Side-chain requirements of an antibody Fv modelled against the UPF0301 protein AMK74_04885

The target was the UPF0301 protein AMK74_04885 from Nitrospirota, and the sequence used may represent one domain of it.

Target sequence: MNNIDIGNLTNTFLIAVPGLRDPSFARSVVLICDHSKDGAFGLVINRLLLSSFIPLSSSFDIKECKIDIPVYYGGPVKPEQGYVLFASRHDYYPSIKIHDNLILTTAKEILTDISIGKGPEKFLFILGFSGWAPGQLERELMEDSWLIAPSDNRIIFDTPVNERWTATADLIGVDLKRVICRRGSV

The binder was an antibody Fv with heavy-chain (HC) and light-chain (LC) variable domains.

Starting design: VH: EVQLVESGGGLIQPGGSLRLSCSASEFTLSDYGMTWVRQAPGKGLEWVSIIDDYGVIDYADSVKGRFSISRDDSRNTLYLQMNSLRAEDTAVYYCARGTPSDSGYPGYSAFDIWGQGTMVTVSS VL: QSALTQPPSASGSPGQSVTISCTGTRSDVGYFNFVSWYQQHPGKAPKLIISEVSKRPSGVPARFSGSKSGNRASLTVSGLQTEDEADYYCSSFDVDKYHWVFGTGTKVTVL

Backbone model:
């Protein structure tokens, strides 16, 4: 694990400490997709809204898809807004390249492609996002609300949802049962 | 068999204190979220308190500041210390074990193992 | 904190179906799949019959099923039997308050 830059946490996990009581983030793992002086944008990757796809008439037009997929909770902001996080060389616009093999898109065509077998094999479909105002994430880190780990595609795509919180802590050798609560920091 | 057994109930005057115990058999209590739920005579179920598998504690507003949940891992026992008891605390008190969720949200999604309850009567 | 709203009673003849509603808010029933259902016979402890909206624990008969739409969950008991006469409670976790909440309870009578 080299060179985590506290001023730019793009492509890192934030791991909620056990005592974090915010209902949007308790026991969550957040992938930071973009972090700059203008704030941060992230997606929770370890909470399911739906264990099985149900046709939705939301802002992301998925009612034409013929796939049975889980729906993830990305965060409390814009809960109708859909995102697909995926690992492959497929081109979709608009998209953000988080890392060489980790891409985020809002392009609705990706779900259509997935439904007919032409899309990426590894993906998460996510509703809503997590946002931090300028300076806010840095303050929360100083308050010990979050642990930081490098992102790992195996955790994002291959690890069972309910194991992701402990799996990310394991990346940095942390036992979450021994962590001091943020609000009661020793 | 996996079971929970409550004890420590009884008759107490208003303003008194009582400590309930809940002994767990055939599972490690600290691996689970553990809760107290009460039921006044002829009434419905009311959640009282929880301690999760990471030691994070919460209380219903009606008992906060008066009741204290704890556990003793060496004795595999859950406790509820009840202080400043009131007539409205009269109820059967159940302990229950939380069911892990596959969905990744905090705590437990349901309570799968219940004790048979212990009666607390607060009467002058 | 308000309890989840259930009808106070429901009834059916053996072999019929009974459906019990459980109405909450966006922060509890309507948020995630946190709804559970409990059966309680007189003088007995509650027994979990449905978790996470629709999951049946081992040993619970298939005639018990659950569903949810918006802020309302439902328990359906199909093929009603005399032993199904009991009180039924829903429960959910309130994500804003970080508290558990139970429903008001429904007495099911088998006619």
């Amino acid at each position: 694990m080299n060179n985590i830059d506290i001023g730019n946490l793009t492509n890192t996990f934030l791991i909620a400490v056990p005592g974090l009581r915010d209902p949007s983030f308790a026991r969550s793992v957040v992938l930071i997709c973009d972090h700059s002086k203008d704030g941060a944008f992230g997606l929770v990757i370890n909470r399911l809204l739906l264990s099985s796809f149900i046709p939705l008439s939301s802002s992301f037009d998925i009612k034409e898809c013929k796939i049975d997929i889980p729906v993830y909770y990305g965060g409390p902001v814009k809960p109708e807004q859909g995102y697909v996080l995926f690992a492959s060389r497929h081109d979709y616009y608009p998209s953000i390249k988080i890392h060489d093999n980790l891409i985020l898109t809002t392009a609705k065509e990706i779900l259509t492609d997935i439904s007919i077998g032409k899309g990426p094999e590894k993906f998460l479909f996510i509703l809503g996002f997590s946002g931090w105002a300028p300076g806010q994430l840095e303050r929360e880190l100083m308050e010990d609300s979050w642990l930081i780990a490098p992102s790992d595609n195996r955790i994002i795509f291959d690890t069972p949802v309910n194991e992701r919180w402990t799996a990310t802590a394991d990346l940095i050798g942390v036992d979450l049962k021994r962590v001091i609560c943020r609000r009661g920091s020793v | 068999e996996v079971q929970l057994v409550e004890s420590g109930g009884g008759l107490i005057q208003p303003g008194g204190s009582l400590r309930l115990s809940c002994s767990a058999s055939e599972f490690t209590l600290s691996d689970y979220g553990m809760t107290w739920v009460r039921q006044a005579p002829g009434k419905g179920l009311e959640w009282v308190s929880i301690i999760d598998d990471y030691g994070v504690i919460d209380y219903a507003d009606s008992v906060k500041g008066r009741f204290s949940i704890s556990r003793d891992d060496s004795r595999n026992t859950l406790y509820l210390q009840m202080n400043s008891l009131r007539a409205e605390d009269t109820a059967v008190y159940y302990c229950a074990r939380g069911t892990p969720s596959d969905s990744g949200y905090p705590g437990y999604s349901a309570f799968d193992i219940w004790g048979q309850g212990t009666m607390v009567t607060v009467s002058s | 904190q308000s309890a989840l709203t259930q009808p106070p009673s429901a009834s059916g003849s053996p072999g019929q179906s009974v459906t019990i509603s459980c109405t909450g808010t966006r922060s509890d029933v309507g948020y995630f799949n946190f709804v559970s259902w409990y059966q309680q016979h007189p003088g007995k402890a509650p027994k979990l019959i449905i978790s996470e909206v629709s999951k049946r624990p081992s040993g619970v008969p298939a005639r018990f099923s659950g569903s949810k739409s918006g802020n309302r969950a439902s328990l359906t008991v199909s093929g009603l039997q005399t032993e199904d006469e009991a009180d039924y409670y829903c429960s959910s976790f309130d994500v804003d308050k970080y508290h558990w909440v139970f429903g008001t309870g429904t007495k099911v009578t088998v006619l």

All structures and changes in binding described here were predicted by computation, and none was measured in the laboratory. Residues are numbered sequentially along each chain, not by an antibody scheme. Binder residues carry the prefix HC or LC, and unprefixed residues belong to the target.

The site consisted mostly of loops, including residues between P18 and R27, the stretch from N46 to L50, and Y73, with helices contributing residues such as N162, W165, L176 and K177. In the starting model, HC D52 and HC D53 formed salt bridges with R27, HC D58 paired with R21, and HC Y54 and LC F32 packed against the target. Each mutant was compared with the working design, the best obtained up to that point.

HC D52L, in CDR-H2, ranked far lower than the starting design. The aspartate had formed a salt bridge with R27, whereas the mutant could not be placed on the target with confidence. Leucine is similar in size but has no charge and cannot hydrogen-bond through its side chain, so it probably left the arginine less well compensated.

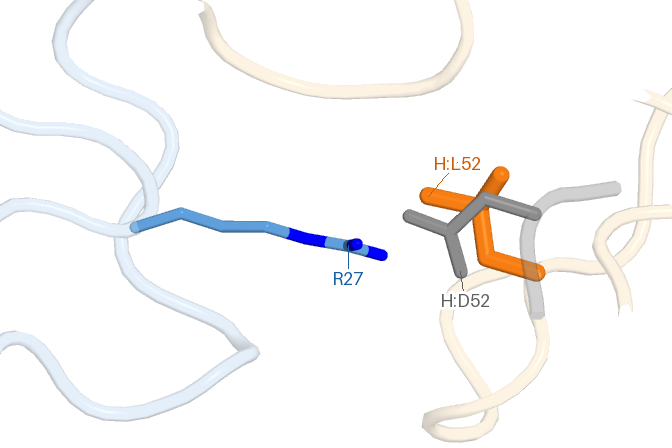
HC D52L beside target R27, with the old side chain in gray, the new one in orange and target residues in blue. Dashes in these pictures mark polar contacts in a single prediction; the text counts only contacts that most of the models share.

HC P106I, in CDR-H3, was predicted to be tolerated, with no real change in rank. The proline had rested against A26, while the isoleucine only grazed R27. The binder shifted on the target, and the main-chain hydrogen bond between HC S103 and L48 disappeared. Neither contact seemed essential, but nothing was gained and the proline stayed.

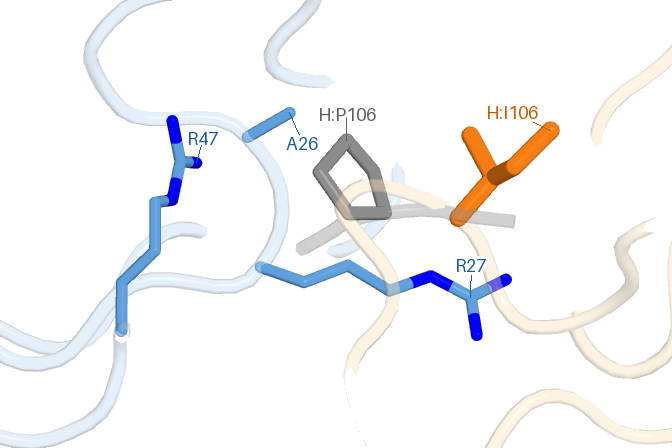
HC P106I with target A26, R27 and R47.

With LC F32M, in CDR-L1, the modelled interface neither improved nor deteriorated. Phenylalanine had lain against R47 and L49, and methionine lay against L48 and L49 instead, while a hydrogen bond appeared between HC S101 and N162 through the backbone. A flexible, unbranched hydrophobic side chain could apparently stand in for the ring on this leucine-rich loop. The mutation was not kept.

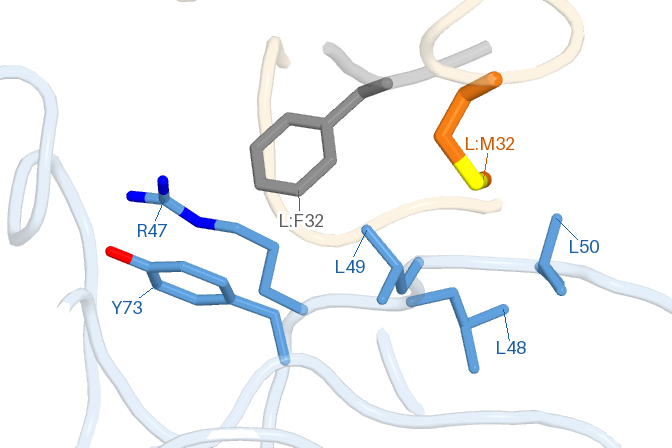
LC F32M with target R47, L48, L49, L50 and Y73.

HC Y54S, in CDR-H2, produced a large predicted loss. The tyrosine had been packed against P18, R27, W165, L176 and K177, bringing loop and helical parts of the site together around one side chain. With serine, no reliable binding arrangement was found. Serine retains a hydroxyl but lacks the ring, which suggested that this pocket needed to be filled by a broad nonpolar surface.

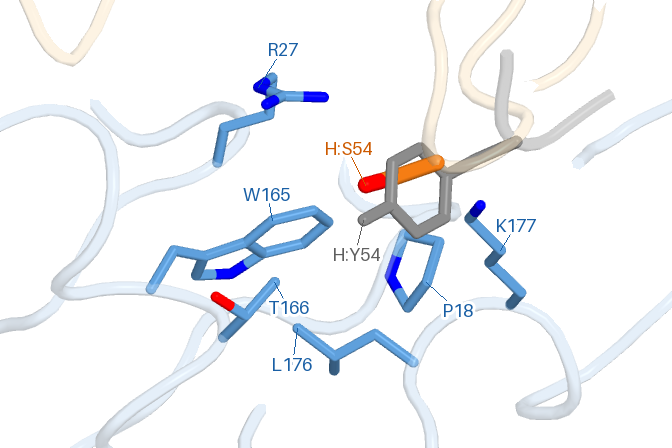
HC Y54S with target P18, R27, W165, T166, L176 and K177.

HC S30Q, in CDR-H1, left the ranking essentially unchanged. Serine and glutamine both made only marginal contact with K177. The longer polar side chain found no new partner, as might be expected at the rim of an interface, and serine was retained.

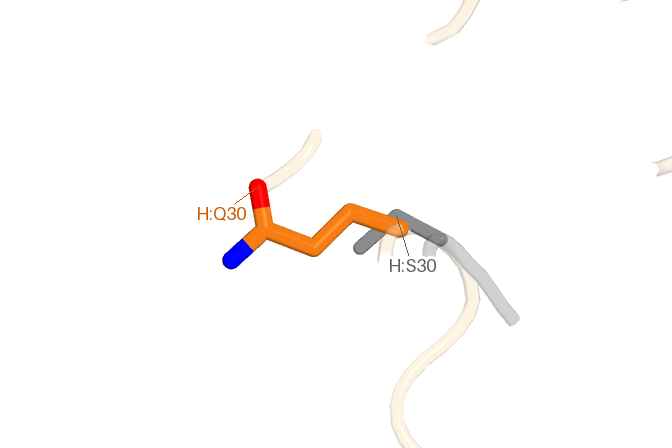
HC S30Q, with no target residue near enough to be drawn.

LC F32W was predicted to stabilize the complex. Tryptophan preserved the contacts that phenylalanine had made with R47 and L49 and also reached Y73. Its larger ring system is well suited to lying against an arginine, a leucine and another aromatic ring, and the wider coverage plausibly explained an advantage that methionine had not offered. This mutant became the working design.

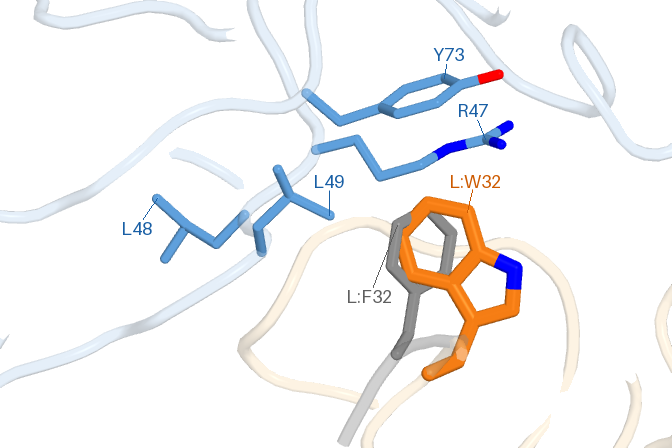
LC F32W with target R47, L48, L49 and Y73.

On that background, HC Y54F ranked about level with the working design. Phenylalanine met the same residues as tyrosine, namely P18, R27, W165, L176 and K177. Nearby, HC V56 came to rest on P18, and a backbone-mediated hydrogen bond between HC D53 and K177 was lost. Together with the serine mutant, this pointed to the ring as the important feature and the hydroxyl as dispensable. Tyrosine remained in place.

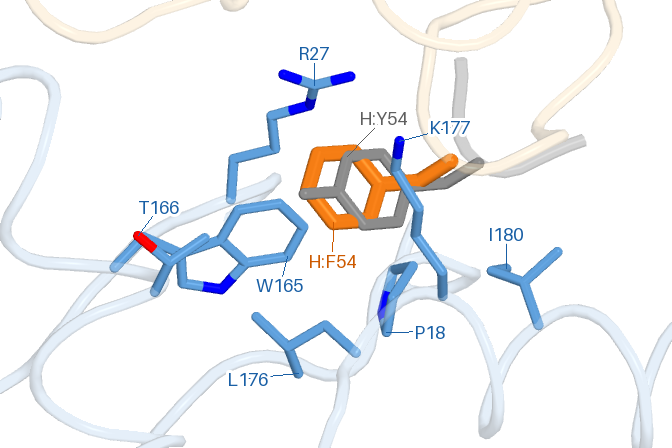
HC Y54F with target P18, R27, W165, T166, L176, K177 and I180.

HC P106I, now in the presence of LC W32, was predicted to be neutral. Here the proline only brushed R27, and the isoleucine was similarly loose against A26 and R27. Elsewhere, HC V56 gained contact with P18, and LC W32 and LC V95 with P23. In exchange, HC S103 lost its main-chain bond to L48, LC Y31 left Y73, and LC W32 left R47. These changes may have offset one another, and the mutation was not adopted.

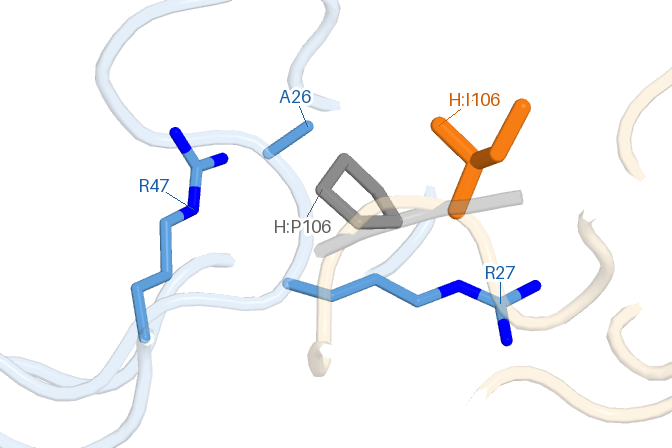
HC P106I in the LC W32 background, with target A26, R27 and R47.

LC Y98F, in CDR-L3, gave a large predicted gain. Tyrosine had packed against R21 and P23, and phenylalanine extended this contact to D22 and A26. LC V95 also settled against P23, although the hydrogen bond between HC D53 and K177 was lost. Since the residues differ only by a hydroxyl, a likely explanation was that this polar group had held the ring away from the loop, or had been costly to bury near proline and alanine. The mutation joined LC F32W in the working design.

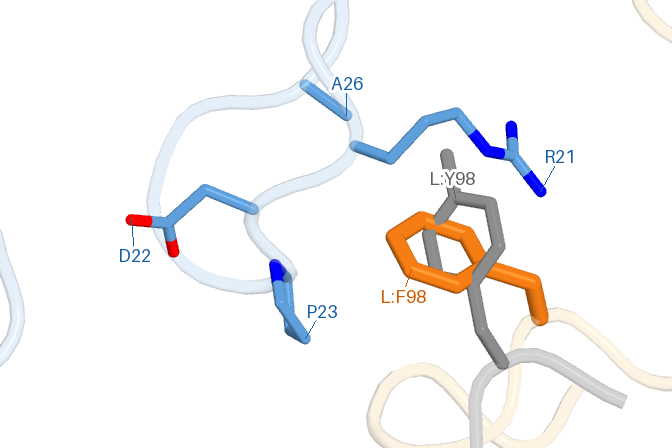
LC Y98F with target R21, D22, P23 and A26.

When HC Y54F was added to this double mutant, the modelled interface was little affected. The ring remained against R27, W165, L176 and K177, and exchanged its contact with P18 for one with T166. Removing a tyrosine hydroxyl was therefore not a general route to improvement, as this pocket seemed to accept either ring. Tyrosine was again retained.

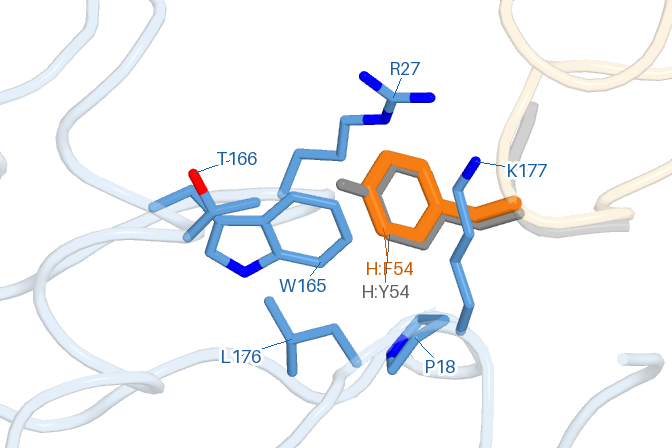
HC Y54F in the LC W32 and LC F98 background, with target P18, R27, W165, T166, L176 and K177.

HC D53Y, in CDR-H2, was predicted to be severely damaging. The aspartate's salt bridge with R27 gave way to packing of the tyrosine against K177. HC V56 also lost contact with R21, and LC F98 with D22. An aromatic contact with lysine evidently did not make up for the ion pair. As with HC D52L, the result suggested that R27 called for negative charge from this loop, and the aspartate was kept.

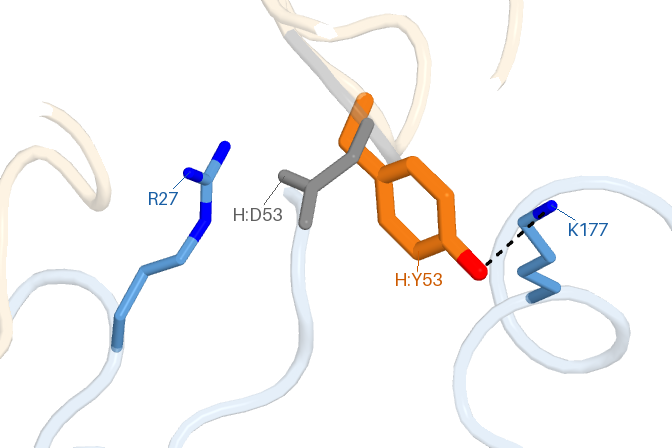
HC D53Y with target R27 and K177.

With LC W32I, the modelled interface deteriorated sharply. Tryptophan had covered R47, L49 and Y73, but isoleucine made only a glancing contact with L50, and the binder moved. HC Y105 gained a hydrogen bond to the backbone of L48 and was replaced against A26 by HC P106, while HC V56 lost contact with R21 and HC S101 lost its bond to N162. Hydrophobicity alone was thus insufficient. Because methionine had matched phenylalanine, the problem was probably the short, branched shape of isoleucine more than its lack of a ring. Tryptophan was retained.

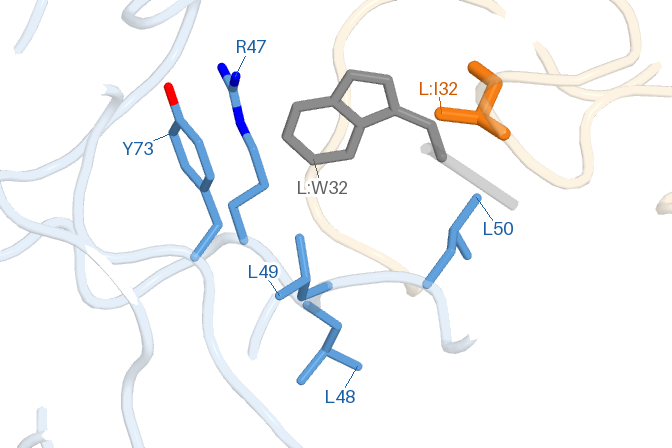
LC W32I with target R47, L48, L49, L50 and Y73.

HC D102I, in CDR-H3, brought neither a predicted gain nor a loss. Both side chains sat at the fringe of L48, V161 and N162. Unlike the aspartates facing R27, this one had no salt bridge with the target, which may be why its charge could be removed freely. The working design was unchanged.

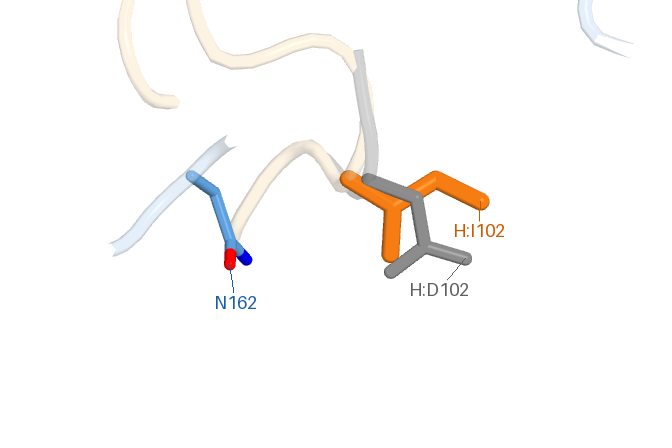
HC D102I beside target N162.

HC D102W was predicted to destabilize the complex. Like the aspartate, tryptophan made only slight contact with L48, V161 and N162, and HC Y105 no longer packed against R27. The local contacts did not explain the loss. Given that isoleucine had been tolerated, the bulk of tryptophan may have disturbed CDR-H3, and the mutation was discarded.

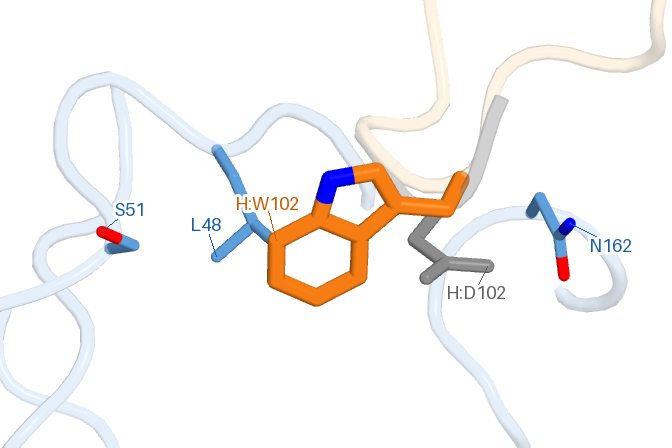
HC D102W with target L48, S51 and N162.

The best design overall therefore carried LC F32W + LC Y98F. It ranked far higher than the starting design, and its interface was predicted with confidence.

Final design: VH: EVQLVESGGGLIQPGGSLRLSCSASEFTLSDYGMTWVRQAPGKGLEWVSIIDDYGVIDYADSVKGRFSISRDDSRNTLYLQMNSLRAEDTAVYYCARGTPSDSGYPGYSAFDIWGQGTMVTVSS VL: QSALTQPPSASGSPGQSVTISCTGTRSDVGYWNFVSWYQQHPGKAPKLIISEVSKRPSGVPARFSGSKSGNRASLTVSGLQTEDEADYYCSSFDVDKFHWVFGTGTKVTVL

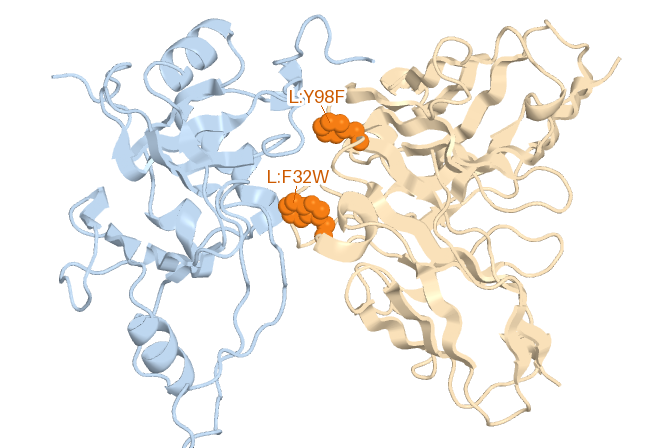
The final complex, with the target in pale blue, the binder in pale orange and the side chains that differ from the start as orange spheres.

Taken together, the predictions favored aromatic side chains on separate patches of the target, with acidic residues facing its basic ones. The pocket around R27, W165, L176 and K177 suited tyrosine or phenylalanine at HC 54. The surface of R47, L49 and Y73 was best covered by tryptophan at LC 32, and the loop from R21 to A26 preferred phenylalanine to tyrosine at LC 98. Aspartate was favored at both HC 52 and HC 53, although only the latter retained a salt bridge with R27 in the final model. That model also paired HC D58 with R21 and HC D31 with K177, and laid HC Y105 against A26, R27 and R47, but these positions were not varied.

HC 30, HC 102 and HC 106 accepted some substitutions without predicted benefit. The changes that the predictions advised against were replacing the HC 52 or HC 53 aspartate with an uncharged hydrophobic or aromatic residue, shrinking the ring at HC 54 to a small polar group, placing a short branched side chain at LC 32, and introducing a residue as bulky as tryptophan at HC 102.